# Shaping a nanobody against a Hyphomicrobiales transcriptional regulator

Our target was a transcriptional regulator from Hyphomicrobiales, possibly just one domain of it.

Target sequence: MSELDDMRDALRRAIRKAGGPSVIGLAAGISQQAVGQWEICPPLRVLIVERCSGVSRYELRPDLYPLEGAPGAAGHEMQAPNGAAA

Starting nanobody: QVQLQESGGGLVQAGGSLRLSCAASGRTSGIQVMGWFRQAPGTEREFVAAIRVSDGQTYYADSVKGRFTISIDKAKNTVYLQMNSLKPEDTAVYYCAAEEVTPSGKSYNYWGQGTQVTVSS

Here is the predicted structure of the unmutated complex.
Amino acid sequence: MSELDDMRDALRRAIRKAGGPSVIGLAAGISQQAVGQWEICPPLRVLIVERCSGVSRYELRPDLYPLEGAPGAAGHEMQAPNGAAA
Amino acid sequence: QVQLQESGGGLVQAGGSLRLSCAASGRTSGIQVMGWFRQAPGTEREFVAAIRVSDGQTYYADSVKGRFTISIDKAKNTVYLQMNSLKPEDTAVYYCAAEEVTPSGKSYNYWGQGTQVTVSS
């Protein structure tokens, strides 16, 4: 199971827990069809999706939100996070 | 597309302030949210702040809340990050980001080239 698969699963759970893509779309100011096309949570939408769903920012995008005290979350010299949200 | 150009980085003493700017150009009409990420050596890029273009609603990482303020000048397609009470831990390359949502509902994310902020103790 890859980190990408974990992020996909987290988004699907977040949409379900929020009550559907229309709930997130209303909060984000975009259509439910736009939310429904997301593969993983877009980089700039993580906190609003967390607020709508209760699924944590650390599950939605662990590559962009290091866990306090978690090994590896803040210590990786990795790529720009641009390819995951398109 | 969309091009993002950051400016305003530099060297500052702990406790000091800086203001970053990010100007968006090109096809900017579909941009729905803009924001800032940062990356220190040996770490992954991390979220700092975001602002929704339509109504100005803001979001902040816990580590910067109360110290940083994001704002936008819609007429100039420019987002700002006012950074106060700077700490050595804020040292990083700061990247501007923007999310475009097309009429068909596809999301595209754009990144600037980054501006260095160095906070000396």

The site combined a largely hydrophobic patch, around target Pro43, Leu44, Leu47 and Ile48, with the charged Arg45 and a more polar stretch from Ser31 to Trp38. Numbering runs sequentially along each chain, without an antibody scheme.

Every structure and outcome here was computed, and no affinity was measured. Each trial changed the best design so far, which we'll call the template.

## Trial 1: N109D

We begin in the binder's CDR3, where Asn109 rested against target Pro43. Under N109D, predicted affinity fell steeply. No reliable pose emerged, so we can only suspect that a negative charge was unwelcome beside this nonpolar ring.

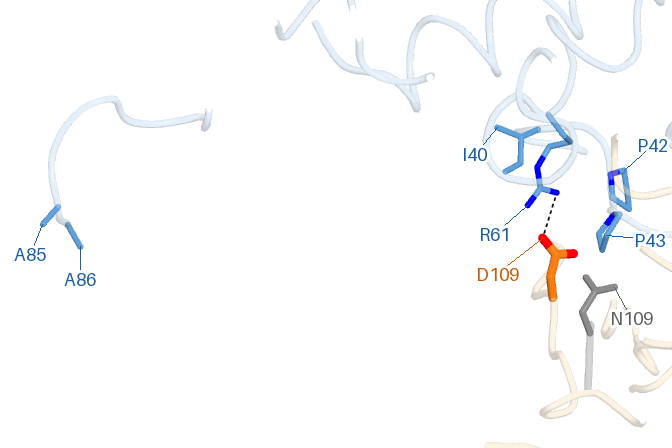
N109D near target Pro42, Pro43 and Arg61, with the old side chain gray, the new one orange and target residues blue. These views use one predicted model apiece and draw its polar contacts as dashes; the discussion ignores those that don't recur across predictions.

## Trial 2: S107L

Nearby, binder Ser107 hydrogen-bonded to target Trp38. Between the template and the S107L variant, the better predicted binder was the template. The variant's pose was uncertain, but leucine has no hydroxyl and probably forfeited that bond.

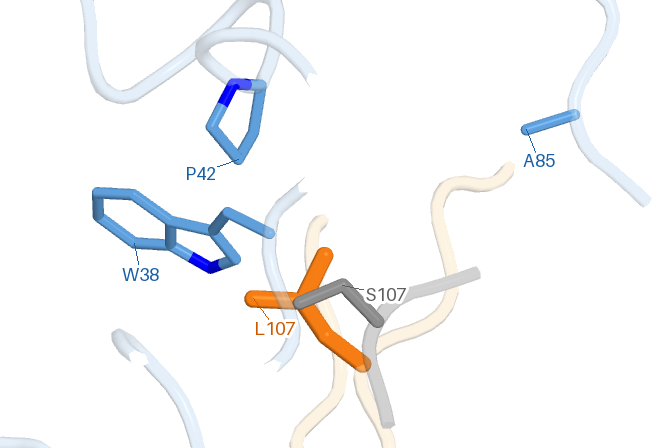
S107L beside target Trp38 and Pro42.

## Trial 3: G105D

Gly105, also in CDR3, only grazed target Ala34 and Gln37. According to the model, G105D increased binding, and this variant became the template.

The pose shifted. Aspartate hydrogen-bonded to target Ser31, lay against Gln33 and Ala34, and made a backbone hydrogen bond to Gln37. A short polar side chain apparently gave the loop a foothold that glycine lacked.

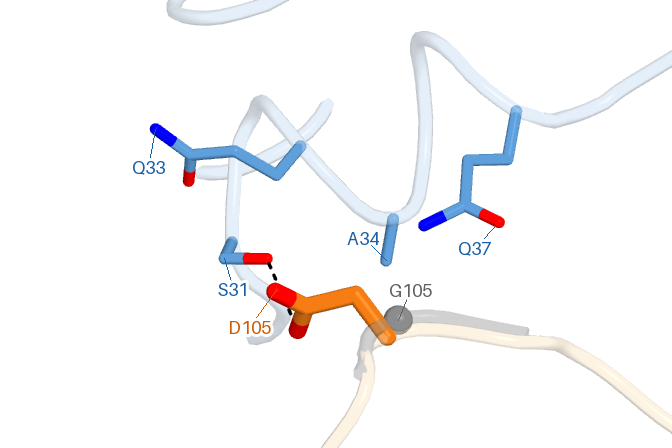
G105D with target Ser31, Gln33, Ala34 and Gln37.

## Trial 4: V101A

CDR3's Val101 brushed target Ile30 and Ala34. With V101A, the modelled association deteriorated sharply. Alanine brushed only Ile30, while binder Glu46 lost its contact with target Pro66, and binder Ser104 its bond to Gln37. Perhaps valine mattered mostly by bracing the loop.

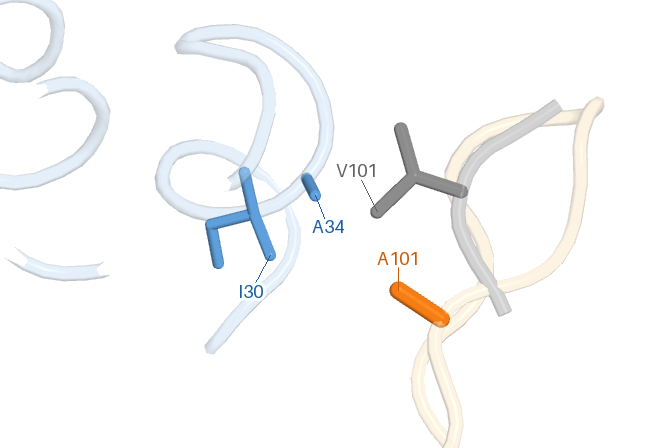
V101A beside target Ile30 and Ala34.

## Trial 5: S104Q

Binder Ser104 made a backbone hydrogen bond to target Gln37. Predicted binding by the S104Q variant resembled that of the template, so serine stayed. The bond survived, presumably because it depended little on the side chain.

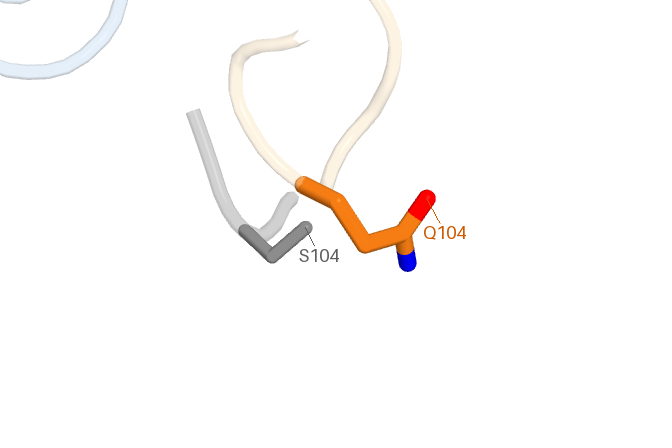
S104Q, with no target residue close enough to draw.

## Trial 6: K106R

Binder Lys106 made only glancing contact with target Gln37. Carrying K106R, the binder was essentially unchanged in predicted binding, and the template stood. The pose moved, but arginine remained just as peripheral, suggesting that neither positive side chain contributed much.

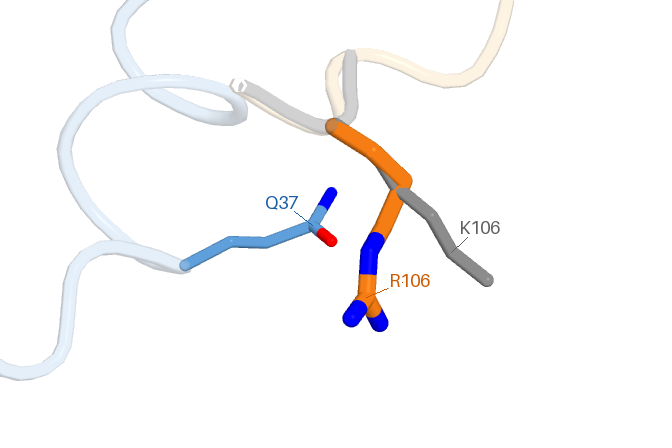
K106R near target Gln37, with the old binder laid onto the new pose.

## Trial 7: S107A

Back to binder Ser107 and its hydrogen bond with target Trp38. Under S107A, computed affinity moved downward. Alanine merely skimmed the tryptophan. Since this change removes only the hydroxyl, it points to the hydrogen bond as serine's likely contribution.

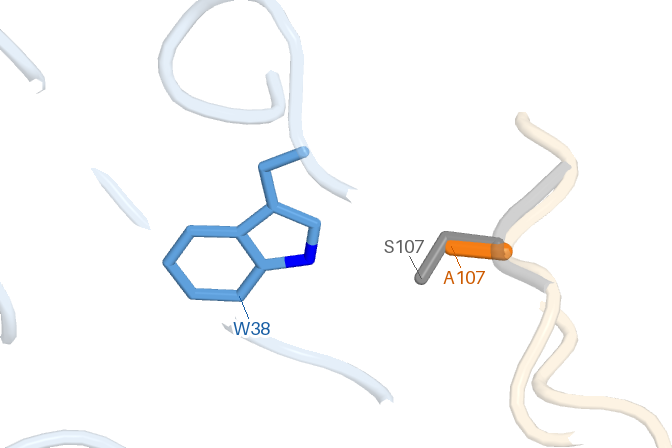
S107A beside target Trp38.

## Trial 8: S107M

Next, that same serine, bonded to target Trp38, became methionine. Of the two designs, the template was by far the better predicted binder.

Methionine reached target Ile30, Ala34 and Trp38, and in the shifted pose binder Glu44 met target Asp63. But the serine's hydrogen bond went, along with binder Ser104's bond to Gln37 and binder Glu46's contact with Pro66. Extra hydrophobic contact apparently could not repay those losses.

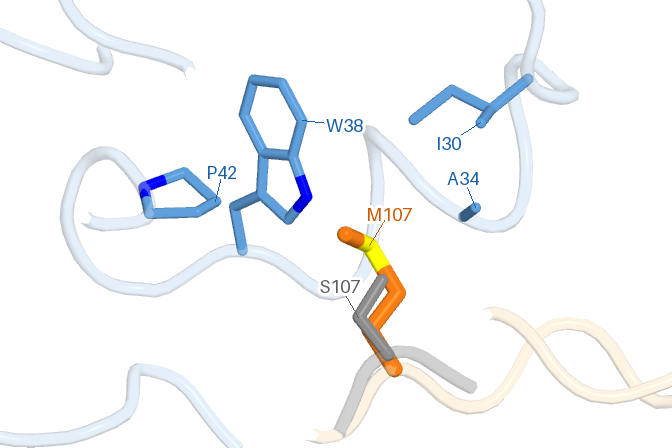
S107M with target Ile30, Ala34 and Trp38, the old binder overlaid on the new pose.

## Trial 9: N109S

We return to binder Asn109, lying against target Pro43. In the model, N109S decreased binding. Serine still touched the proline, so the contacts don't explain the loss.

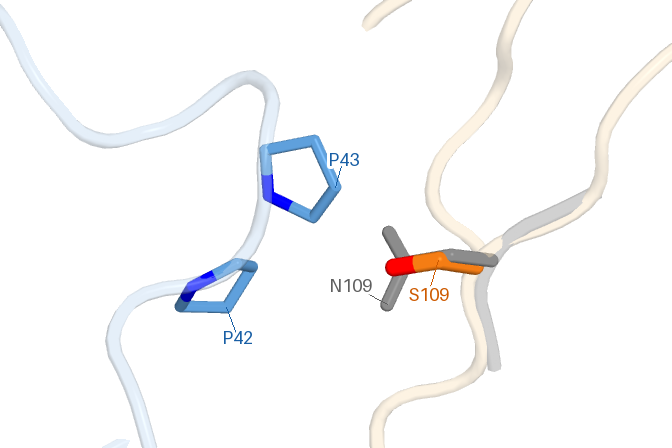
N109S next to target Pro42 and Pro43.

## Trial 10: V33D

Over in CDR1, Val33 leaned on target Leu44. With V33D, the predicted association weakened greatly. Aspartate still touched Leu44 and even formed a salt bridge with target Arg45, but the pose shifted and binder Glu46 left target Pro66. Stripping water from a charge beside leucine probably cost more than the bridge returned.

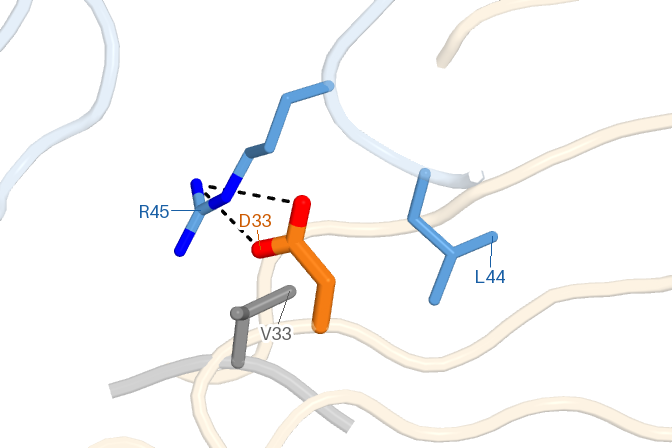
V33D with target Leu44 and Arg45.

## Trial 11: N109F

Here binder Asn109, the neighbor of target Pro43, became an aromatic residue. Computed binding by the N109F variant trailed that of the template. Phenylalanine contacted target Pro43, Leu44 and Ala85, while binder Ala97 lost its hold on Leu44. The ring may have displaced existing packing, though crowding would not explain why aspartate and serine also did poorly.

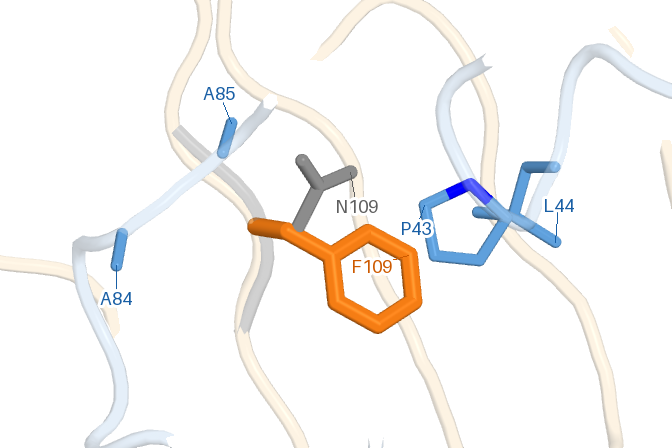
N109F near target Pro43, Leu44 and Ala85, with the old binder placed on the new pose.

## Trial 12: Y59H

In CDR2, Tyr59 covered target Leu47 and Ile48. Carrying Y59H, the binder was about level with the template in predicted binding, so tyrosine stayed. The pose shifted, and histidine kept only the Ile48 contact. A smaller flat ring seemed sufficient.

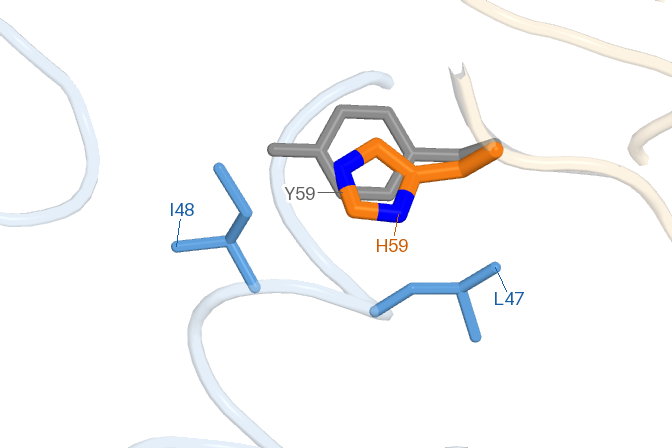
Y59H with target Leu47 and Ile48, the old binder superposed on the new pose.

## Trial 13: V101I

Binder Val101, in light contact with target Ile30 and Ala34, now gained a carbon. Under V101I, expected affinity dropped. Isoleucine pressed against Ala34 but no longer touched Ile30, and the pose moved. Taken with alanine's result, this suggests a space suited to valine's size.

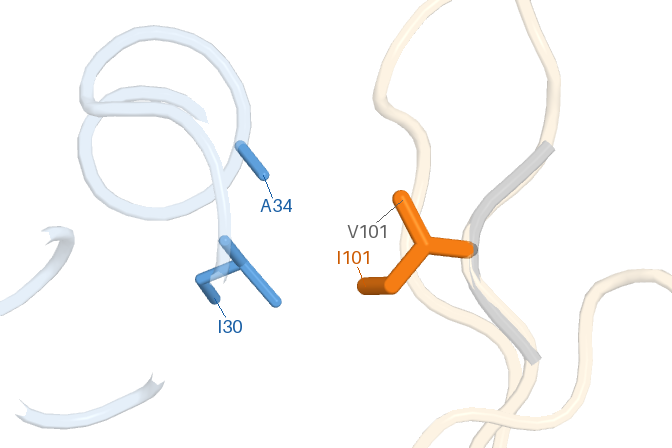
V101I near target Ile30 and Ala34, with the old binder laid onto the new pose.

## Trial 14: D105Y

Binder Asp105 hydrogen-bonded to target Ser31 and Gln37 and touched Gln33 and Ala34. Between the template and the D105Y variant, the stronger predicted binder was the template. Tyrosine lay against Ser31, Gln33 and Ala34 in a shifted pose, but both hydrogen bonds disappeared. Those bonds probably mattered more than filling the space.

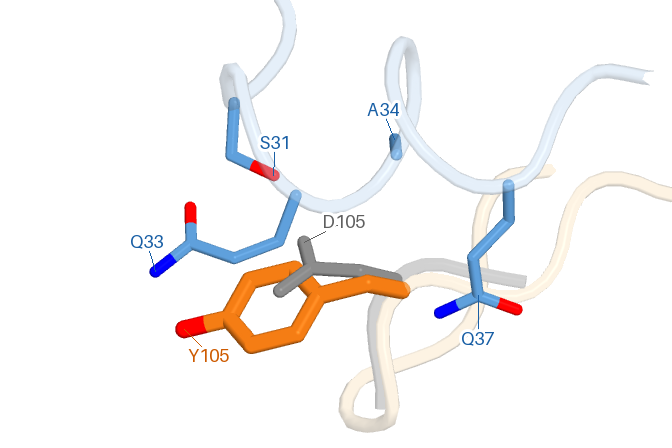
D105Y with target Ser31, Gln33, Ala34 and Gln37, the old binder overlaid on the new pose.

## Trial 15: Y59P

Now consider binder Tyr59 again, over target Leu47 and Ile48. According to the model, Y59P severely reduced binding. There was no dependable pose to inspect. Unlike histidine, proline offers no aromatic face, and it may also have distorted the binder's strand.

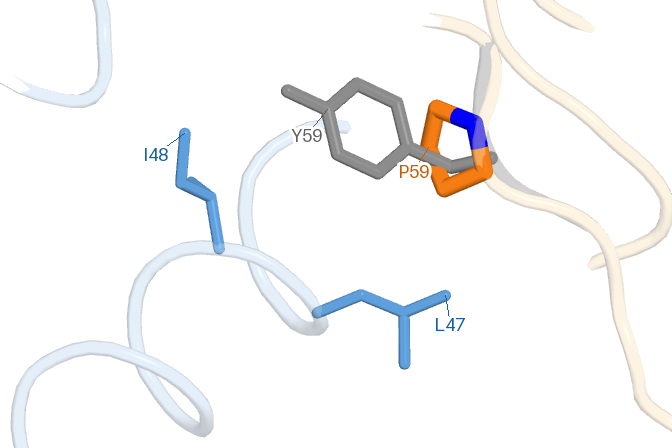
Y59P near target Leu47 and Ile48, with the variant laid onto the earlier design's pose.

## Trial 16: V33M

Binder Val33 had just one partner, target Leu44. With V33M, the modelled association improved, and this variant became the template.

Methionine kept Leu44 and extended to target Arg45 and Ile48. Its long, flexible side chain probably covered more of the hydrophobic patch without the cost of burying a charge, as aspartate may have done.

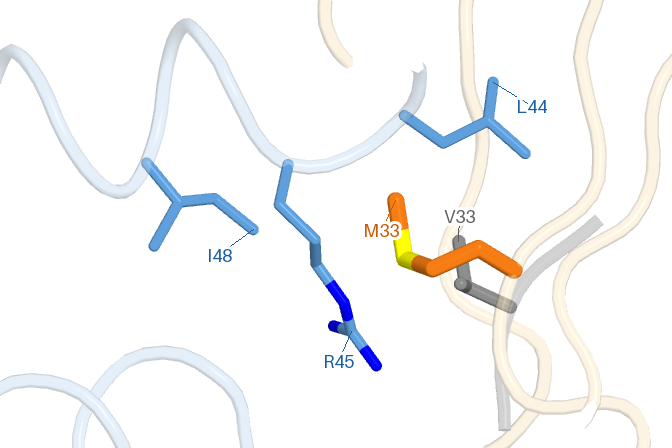
V33M with target Leu44, Arg45 and Ile48.

## Trial 17: E100W

Glu100, in CDR3, had no consistent contact with the target. Predicted binding by the E100W variant fell short of the template's. Tryptophan found no steady partner either. Elsewhere, binder Asp62 gained a salt bridge to target Arg57, but binder Arg52 came close to target Arg45. Repulsion between those neighboring positive charges may have outweighed the gain.

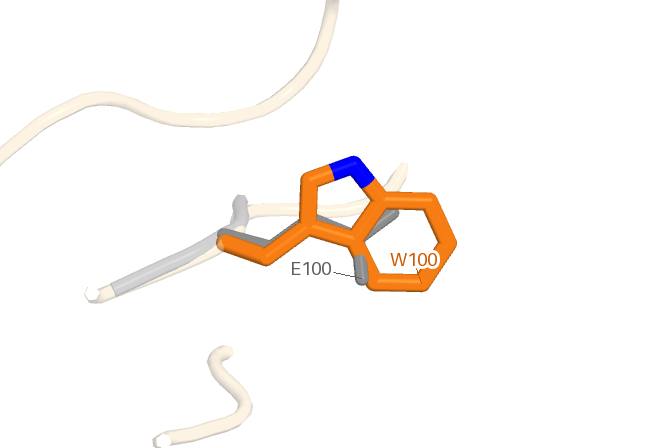
E100W, with the old binder placed on the new pose and no target residue near enough to draw.

## What this target wants from a binder

The best design carried G105D and V33M. It was predicted to bind far better than the starting nanobody, with a confidently modelled interface.

Final sequence: QVQLQESGGGLVQAGGSLRLSCAASGRTSGIQMMGWFRQAPGTEREFVAAIRVSDGQTYYADSVKGRFTISIDKAKNTVYLQMNSLKPEDTAVYYCAAEEVTPSDKSYNYWGQGTQVTVSS

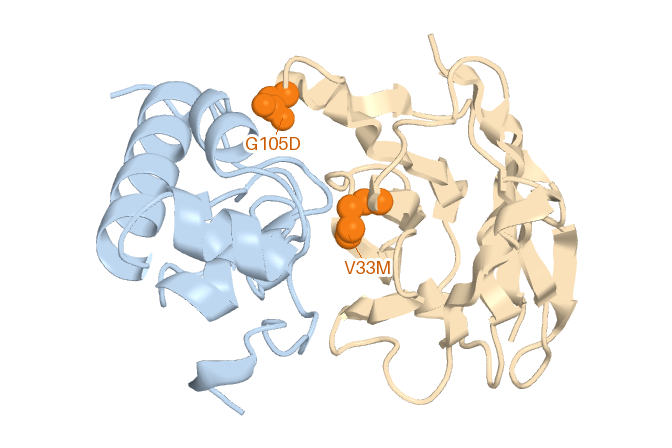
The final complex, with the target pale blue, the binder pale orange and the side chains changed from the start shown as orange spheres.

So what did the predictions favor? First, hydrophobic cover for the target's nonpolar patch. Binder Met33 reached Leu44 and Ile48, and position 59 accepted a flat ring, tyrosine or histidine. Binder Phe37, Phe47, Ala97 and Trp111 supplied further packing, while Glu99 paired with target Arg45, though none of these was varied.

Second, they favored compact side chains in CDR3: aspartate at 105 for target Ser31 and Gln37, serine at 107 for Trp38, asparagine at 109 beside Pro43, and valine at 101. Binder positions 104 and 106 tolerated the changes tried.

They disfavored a negative charge at binder positions 33 and 109, proline at 59, tryptophan at 100, and trading CDR3's hydrogen bonds for bulk. In these models, a new contact generally helped only when the existing ones survived.